# Side-chain recognition in a minibinder for the LexA repressor

LexA is the bacterial repressor of the SOS response to DNA damage, and the target here comes from Bacillota. The site combines short strands with neighboring loops and mixes nonpolar and acidic side chains.

Target sequence: MSESSKNKMHAVLNFINEYNAEYGYSPTVREICEKLNIKSTASAYYYMEKLKEEGYISKSPNKNRAVNFKRNSSVNIPLIGTVTAGQPIFAYENYEDYYSFPADSFHGSELFMLNVQGTSMIDAGICDGDKIVVRKQQNADNGDIVVALLDDSATVKRFYKKNGYYVLHPENETMADIVVEQVEILGKVIGLVRSF

Starting binder, a helical protein of 82 residues: DEEALEILKASEEVLLAAAEKAKSGDREDFRRFLRLYNRFRRDSERLLKNADPDDRKELREALAELEEKHRAIVALWLDEDQ

Here is the predicted structure of the unmutated complex.
């Protein structure tokens, strides 16, 4: 397939995705031709068949609409603002925003996001200003990166259980471990979102 | 606050004594050291946010010394390969 044909194939896909996001169903073949200045329906069908072969779209059971949308719905993950001890952390008034991801982006059913402040995890690739995706859970395994309540606020650390104590290990060579007898875990870090 | 800084200096002396006792003592000595260290670290970090430059330098030096002792004592008690 020529470079020009590949570009048109991608333009068709983008239009189908935008249309479906706006209206909840796919455009007709005629609508595709009109939007993209494709002079024949045969050409539009050619591009749609290539998209089906690549797995981006599926066959349409309705000839009046170009395709059934193959992708699943999105999931909205809340961004939590301030996390402090003694407050309802997951109450809706603490939600600052929602971020939308394809439904299969992360494993787990109860997710939230936090903004990262500080450098304690820089050697694990988590930098100040990043957003982390966290799966709600109260337990963790050795080596997990967790969000824990420490000194009345949330902290991100590598987690270990040692000799009846809990170690919150910063991934930063300049920082010391925090060793405690008890720890409240809010969840496990399972994803990272960074914008440039 | 001058009063809060004086209390932290007295706490540092108690903490250093607890560190020495944890090196050669029992598990309860280690637990006491951990509680004192974690309280000192928390209180020092809160004071650092509002301290003037001279007080901040003194607090950072004391915390750094205690961090080194904490690392050594934690290794002694939690590192079974040592």
């Amino acid at each position: 397939m020529s470079e020009s044909s590949k570009n048109k194939m991608h333009a068709v896909l983008n239009f189908i995705n935008e249309y479906n996001a706006e209206y909840g169903y796919s455009p007709t073949v005629r609508e595709i031709c009109e939007k993209l200045n494709i002079k024949s329906t045969a050409s539009a069908y050619y591009y749609m068949e290539k998209l089906k072969e690549e797995g981006y779209i599926s066959k349409s059971p309705n000839k009046n609409r170009a395709v059934n949308f193959k992708r699943n719905s999105s999931v909205n993950i809340p961004l939590i603002g301030t996390v402090t001890a003694g407050q309802p952390i997951f109450a809706y008034e603490n939600y600052e925003d929602y971020y939308s991801f394809p439904a299969d982006s992360f494993h787990g059913s109860e997710l939230f996001m936090l903004n990262v402040q500080g450098t304690s995890m820089i050697d694990a690739g988590i930098c100040d200003g990043d957003k982390i995706v966290v799966r709600k859970q109260q337990n963790a395994d050795n080596g997990d990166i967790v969000v824990a309540l420490l000194d009345d606020s949330a902290t991100v650390k590598r987690f270990y259980k040692k000799n009846g104590y809990y170690v919150l290990h910063p991934e930063n060579e300049t920082m010391a471990d925090i060793v405690v007898e008890q720890v409240e875990i809010l969840g496990k870090v399972i994803g990272l979102v960074r914008s440039f | 606050d001058e009063e809060a800084l004086e209390i932290l200096k007295a706490s540092e002396e108690v903490l250093l004594a607890a560190a020495e006792k944890a090196k050669s003592g029992d598990r309860e000595d280690f637990r006491r050291f951990l509680r004192l260290y974690n309280r000192f670290r928390r209180d020092s970090e809160r004071l650092l946010k509002n301290a003037d430059p001279d007080d901040r330098k003194e607090l950072r030096e004391a915390l750094a010394e205690l961090e080194e002792k904490h690392r050594a004592i934690v290794a002694l008690w939690l590192d079974e390969d040592q």

All structures and outcomes here reflect how a computer model sees the interface, and none is a laboratory measurement. Each mutant is compared with the parent, the best design up to that point. Residues numbered 150 and above belong to the target, and lower numbers to the binder.

## Arg35Glu and Leu78Met

With Arg35Glu and Leu78Met, predicted binding is weaker. On helix 2, Arg35 forms a salt bridge with the target's Glu181, whereas glutamate makes no lasting contact. On helix 3, Met78 preserves leucine's packing against Lys162 and Tyr165 and adds Val179, so the charge reversal is the likelier cause.

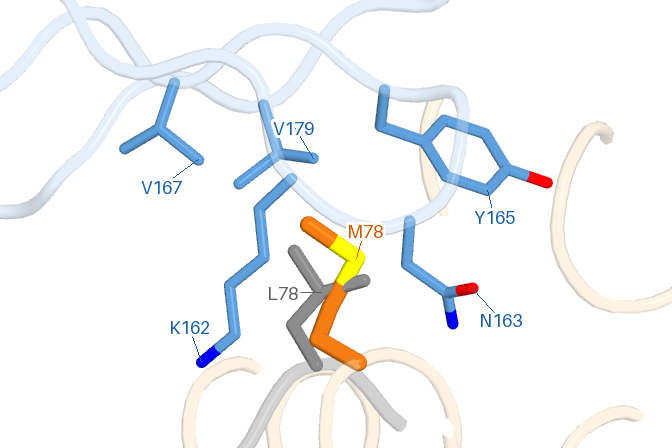
Leu78Met near Lys162, Tyr165 and Val179, with the old side chain gray, the new one orange and target residues blue. These views use one predicted model apiece and draw its polar contacts as dashes; only those that persist from model to model count as bonds in the text.

## Leu34Met and Glu67Lys

The mutant carrying Leu34Met and Glu67Lys underperforms badly in silico. In the parent, Leu34 rests against Tyr165 and Val179, and Glu67 against Ala176. One replacement removes branching and the other reverses a charge, but the mutant cannot be placed reliably on the target, leaving the cause open.

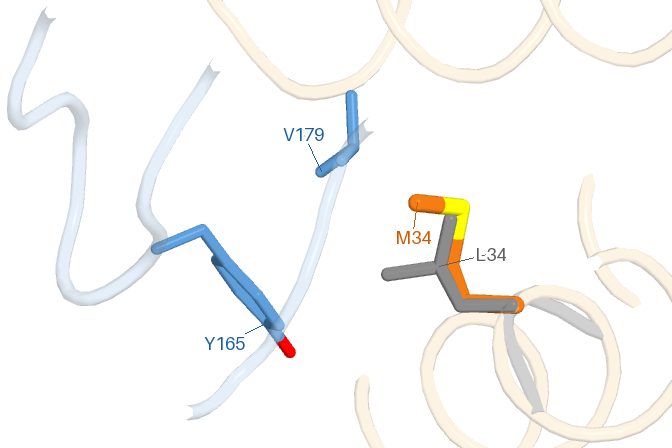
Leu34Met overlaid on the parent's pose, beside Tyr165 and Val179.

## Phe30Leu and Arg35Phe

Together, Phe30Leu and Arg35Phe are predicted to be very harmful. No dependable binding geometry emerges. The pair removes both an aromatic ring that lies against Tyr165 and the charge that pairs with Glu181, and either loss could matter.

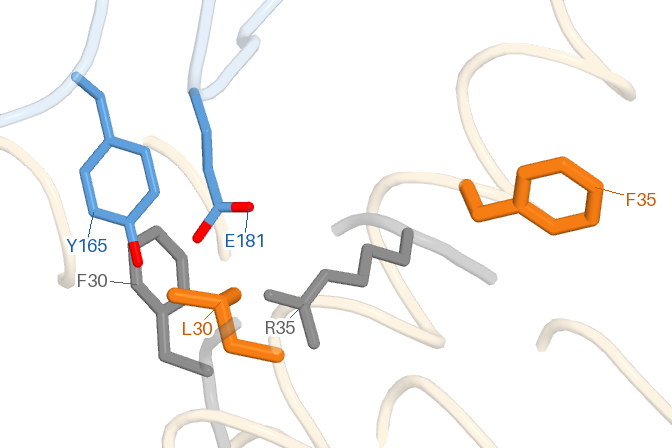
Phe30Leu and Arg35Phe with Tyr165 and Glu181.

## Leu34Ile, Arg71Leu, Val74Ala and Glu80Tyr

Combining Leu34Ile, Arg71Leu, Val74Ala and Glu80Tyr makes predicted binding much weaker. In the parent, Leu34 and Val74 both meet Val179, Glu80 hydrogen-bonds to Asn163 from a loop, and Arg71 has no regular partner. Alanine may leave Val179 less covered, although the mutant's placement is too uncertain to tell.

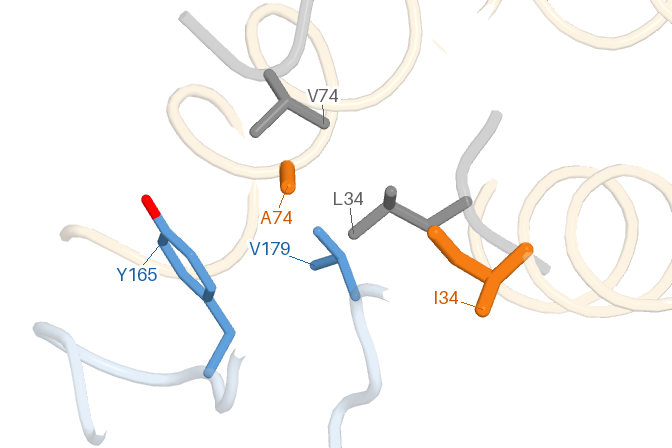
Leu34Ile and Val74Ala with Tyr165 and Val179.

## Phe30Thr and Glu67Leu

Phe30Thr with Glu67Leu falls far below the parent in silico and finds no settled position. Small, polar threonine offers Tyr165 little of phenylalanine's surface. Leucine could in principle suit Ala176, but its effect cannot be separated from the loss of the ring.

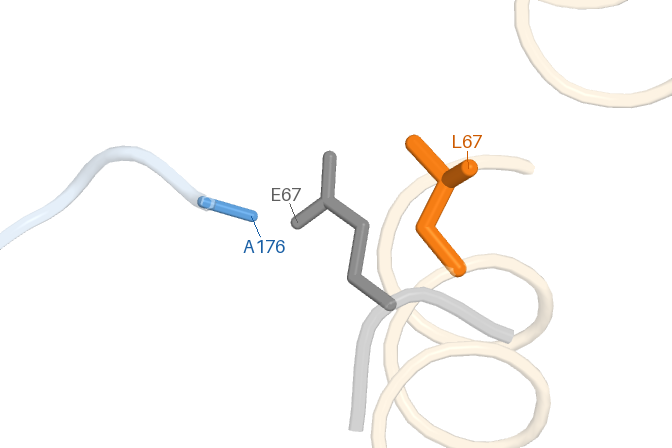
Glu67Leu overlaid on the parent's pose, beside Ala176.

## Arg27Lys, Arg31Lys, Leu34His and Glu80Gln

The set Arg27Lys, Arg31Lys, Leu34His and Glu80Gln is predicted to do great harm, and its bound arrangement is unresolved. Arg27 only grazes the target, while Arg31 lies against Tyr165 and pairs with Glu181. The lysines conserve charge, and glutamine could still hydrogen-bond to Asn163. Polar histidine in the nonpolar contact with Tyr165 and Val179 is therefore the main suspect.

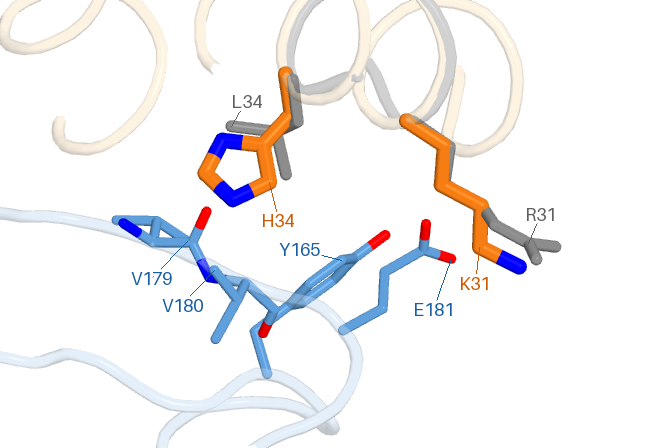
Leu34His and Arg31Lys overlaid on the parent's pose, near Tyr165, Val179 and Glu181.

## Arg41Gln and Arg71Lys

Predicted binding is weaker after Arg41Gln and Arg71Lys. Arg41, on helix 2, uses both features of arginine: its charge pairs with Asp151, and its long side chain lies against Ile178. Shorter, neutral glutamine does neither. This probably explains the decline, since neither residue at position 71 consistently touches the target.

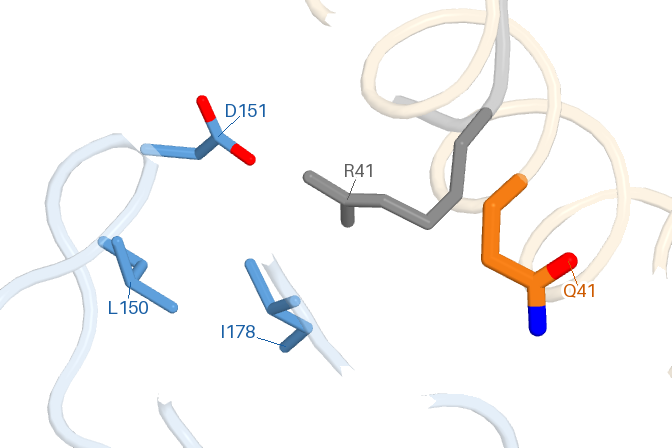
Arg41Gln with Leu150, Asp151 and Ile178.

## Arg35Met and His70Ile

Arg35Met plus His70Ile underperforms by a wide margin in silico. Methionine cannot sustain the salt bridge to Glu181, and isoleucine loses the histidine's light touch on Asp177 and Val179. The binder also shifts, and Val74 leaves Val179, suggesting that the original side chains help position the helices.

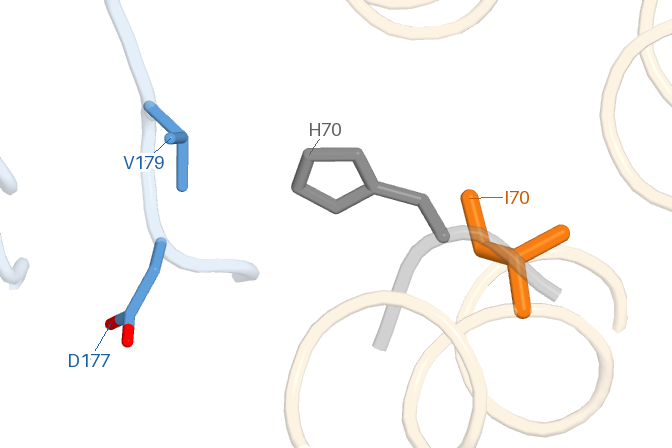
His70Ile with Asp177 and Val179.

## Arg27Leu, Leu34Tyr, Asn38Trp and Arg41Phe

With Arg27Leu, Leu34Tyr, Asn38Trp and Arg41Phe, predicted binding is far weaker. The parent's Asn38 hydrogen-bonds to the backbone of Val179, an interaction that depends on precise geometry. Bulky rings along helix 2 may disrupt that bond and crowd the strand, and Phe41 has no charge for Asp151. No reliable complex is available to check this.

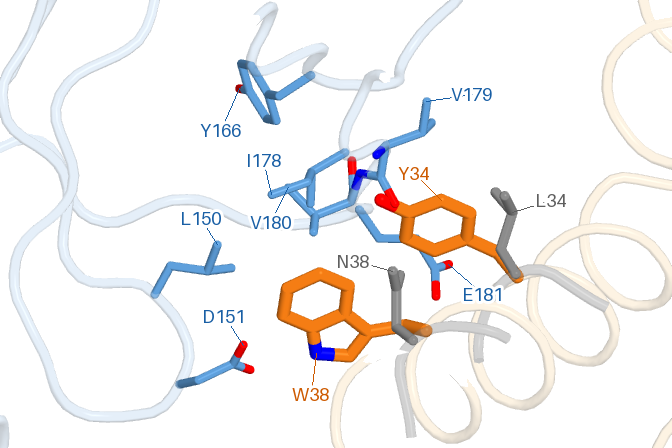
Leu34Tyr and Asn38Trp overlaid on the parent's pose, near Ile178, Val179 and Val180.

## Arg27Phe, Leu34Tyr, Arg35Ala and Glu80Lys

Arg27Phe, Leu34Tyr, Arg35Ala and Glu80Lys are jointly predicted to be highly harmful. The docking is again uncertain. Tyrosine may be too large beside Tyr165 and Val179, but alanine also deprives Glu181 of a partner, and lysine reverses the charge next to Asn163.

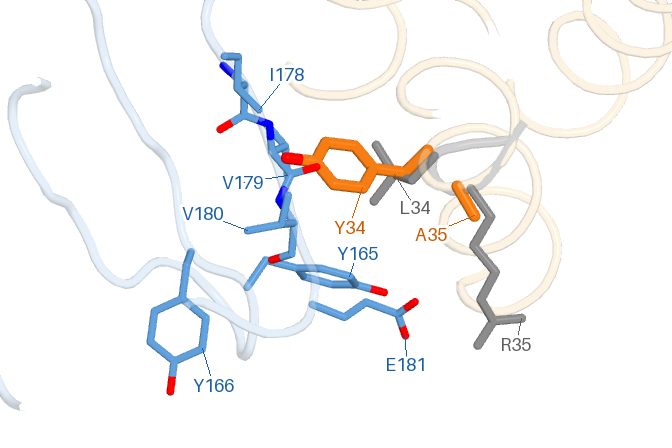
Leu34Tyr and Arg35Ala overlaid on the parent's pose, near Tyr165, Val179 and Glu181.

## Arg27Ala, Leu34Phe, Asn38Met and Val74Trp

The mutant with Arg27Ala, Leu34Phe, Asn38Met and Val74Trp greatly underperforms in silico, with no trustworthy fit to the site. Phenylalanine and tryptophan enlarge side chains that both face Val179, and may overfill the space. Methionine also lacks the amide with which Asn38 engages that residue's backbone.

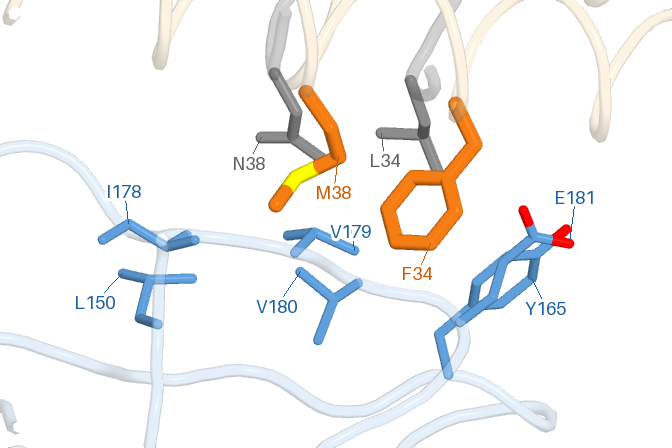
Asn38Met and Leu34Phe overlaid on the parent's pose, near Tyr165, Ile178 and Val179.

## Arg31Lys, Leu34Ile, Glu67Val and Ala72Glu

With Arg31Lys, Leu34Ile, Glu67Val and Ala72Glu, predicted binding is stronger, and this mutant becomes the parent. Lys31 stays against Tyr165 but gives up Glu181. Ile34 keeps leucine's contacts with Tyr165 and Val179, Val67 still meets Ala176, and position 72 remains out of contact. Elsewhere, His70 settles against Asp177, and Leu78 reaches Val179.

Removing a negative charge beside an acidic target loop may let helix 3 sit better, though no replacement is isolated. Lys31 and Ile34 each appeared in an earlier, poorer mutant, which shows how much the accompanying replacements matter.

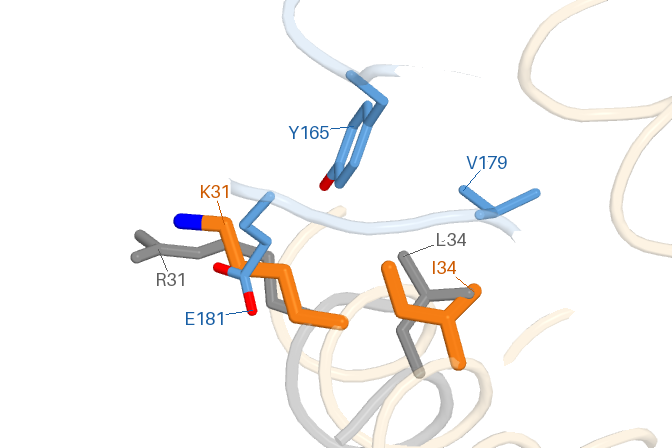
Leu34Ile and Arg31Lys with Tyr165, Val179 and Glu181.

## Phe30Leu, Lys31Asn, Ile34Lys and Arg42Tyr

Introducing Phe30Leu, Lys31Asn, Ile34Lys and Arg42Tyr leaves predicted binding much weaker and the binder's position undefined. The first three alter residues that surround Tyr165, with Lys34 putting a charge into a nonpolar contact. Tyr42 forfeits the salt bridge that Arg42 makes with Asp151 in this parent. Any of these could contribute.

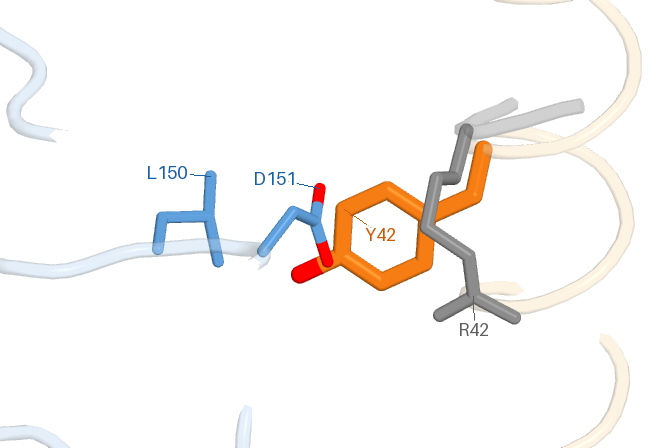
Arg42Tyr overlaid on the parent's pose, beside Leu150 and Asp151.

## Glu12Phe and Val74Gln

The mutant bearing Glu12Phe and Val74Gln outperforms the parent in silico and takes its place. Where valine leans on Val179, the longer glutamine lies against Asp177 and hydrogen-bonds to it. Lys31 also gains a salt bridge to Glu181, and Val67 adds Met175. Position 12, on helix 1, makes no persistent target contact before or after, so glutamine is the more plausible source of the gain.

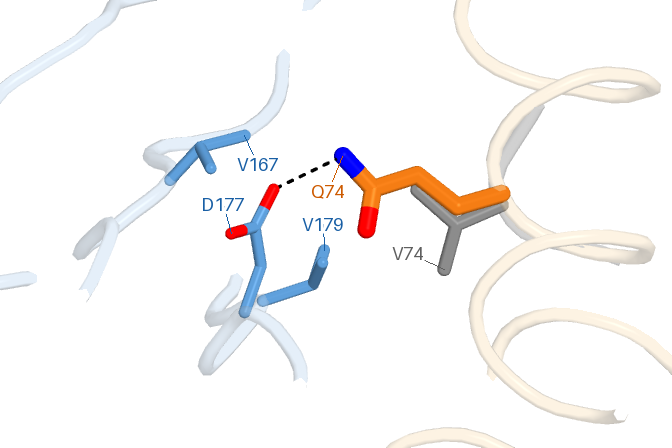
Val74Gln with Val167, Asp177 and Val179.

## Lys31Ile and Tyr37Val

Lys31Ile and Tyr37Val are predicted to be severely harmful as a pair, and yield no convincing complex. Isoleucine lacks the reach and charge with which Lys31 spans Tyr165 and Glu181. Tyr37 merely brushes Ala176 and Asp177, but its ring might support the binder's own helix packing.

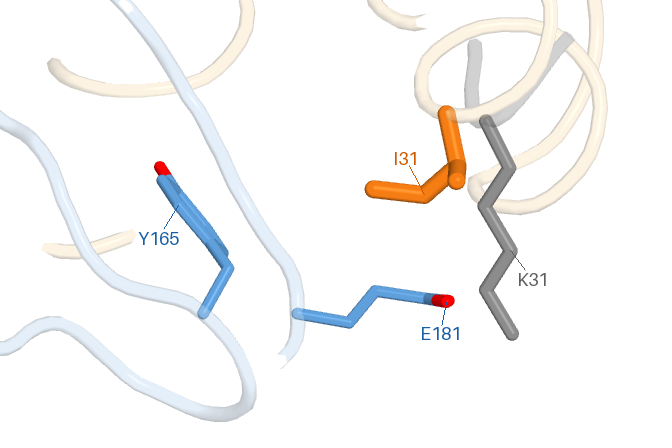
Lys31Ile with Tyr165 and Glu181.

## Leu76Arg and Trp77Phe

Leu76Arg with Trp77Phe is predicted to be helpful, and both replacements are carried forward. Position 76 stays clear of the target. Position 77 keeps its hydrogen bond to Asn163, which uses the binder's backbone and so needs no particular ring. Lys31 actually loses its salt bridge to Glu181, so the contacts do not explain the improvement.

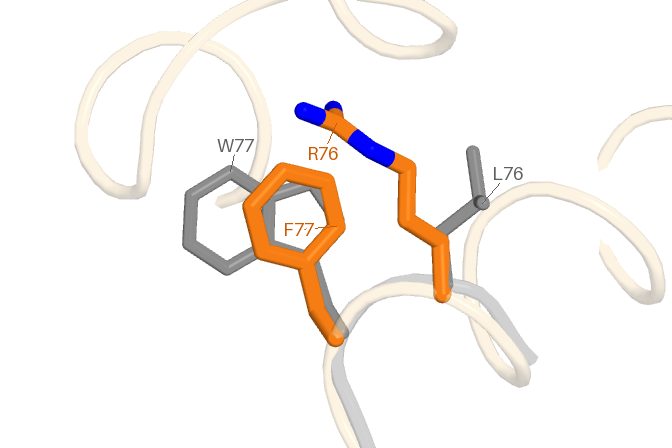
Trp77Phe and Leu76Arg, with no target residue close enough to be drawn.

## Tyr37Gln and His70Asn

After Tyr37Gln and His70Asn, predicted binding is far weaker. In the parent, His70 fits against Ala176 and Asp177 and hydrogen-bonds to the latter's backbone. The smaller asparagine only skims Ala176, and Gln37 loses tyrosine's marginal contacts. Arg42 gains a salt bridge to Asp151, but Arg35 loses its bridge to Glu181. Polarity alone seems a poor substitute for these rings.

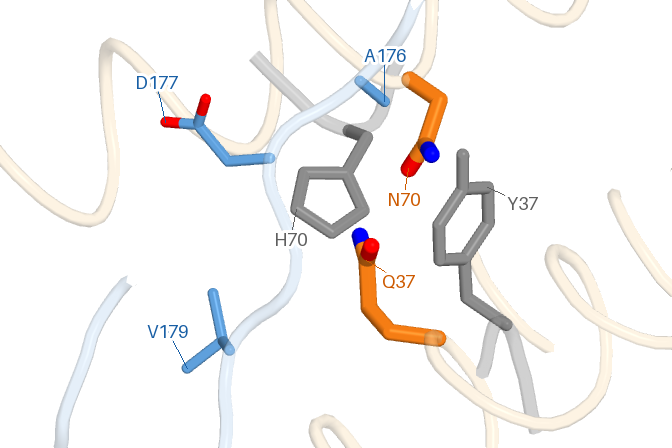
His70Asn and Tyr37Gln with Ala176, Asp177 and Val179.

## The resulting design

The best design is the Leu76Arg and Trp77Phe mutant, which also carries Glu12Phe, Arg31Lys, Leu34Ile, Glu67Val, Ala72Glu and Val74Gln. Its interface is modelled with confidence, and its predicted binding is far stronger than that of the starting binder.

Final sequence: DEEALEILKASFEVLLAAAEKAKSGDREDFKRFIRLYNRFRRDSERLLKNADPDDRKELREALAELVEKHREIQARFLDEDQ

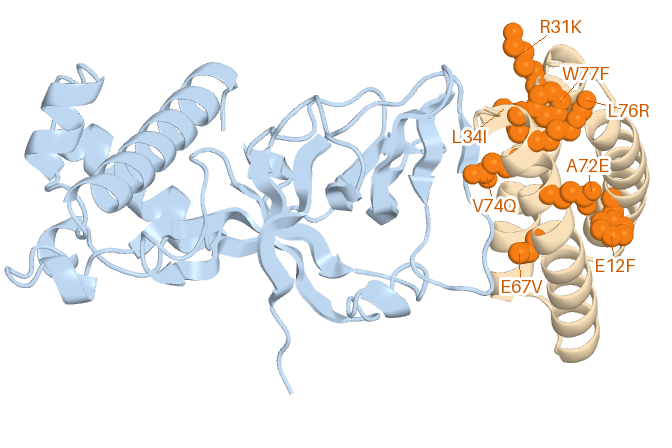
The whole final complex, with the target pale blue, the binder pale orange and side chains that differ from the start as orange spheres.

## What the target asks of a binder

The predictions favor close nonpolar packing around the target's Tyr165 and Val179. The binder supplies it with aromatic Phe30, branched Ile34 and Leu78, and the long chain of Lys31. At the acidic edges, they favor positive charge, with Arg35 facing Glu181 and Arg41 and Arg42 facing Asp151.

Along the target's loop around Ala176, the favored design offers small, nonpolar Val67 and the hydrogen-bonding side chain of Gln74, which meets Asp177. The target's backbone is also recognized: Asn38 bonds to it at Val179, His70 at Asp177, and Arg71, in the final model, at Glu173 and Met175.

The predictions disfavor mutants that put aromatic or charged side chains at position 34, remove the charge at 35 or 41, or replace Phe30, Tyr37, Asn38 or His70. Because every mutant combines replacements, each of these preferences remains an inference.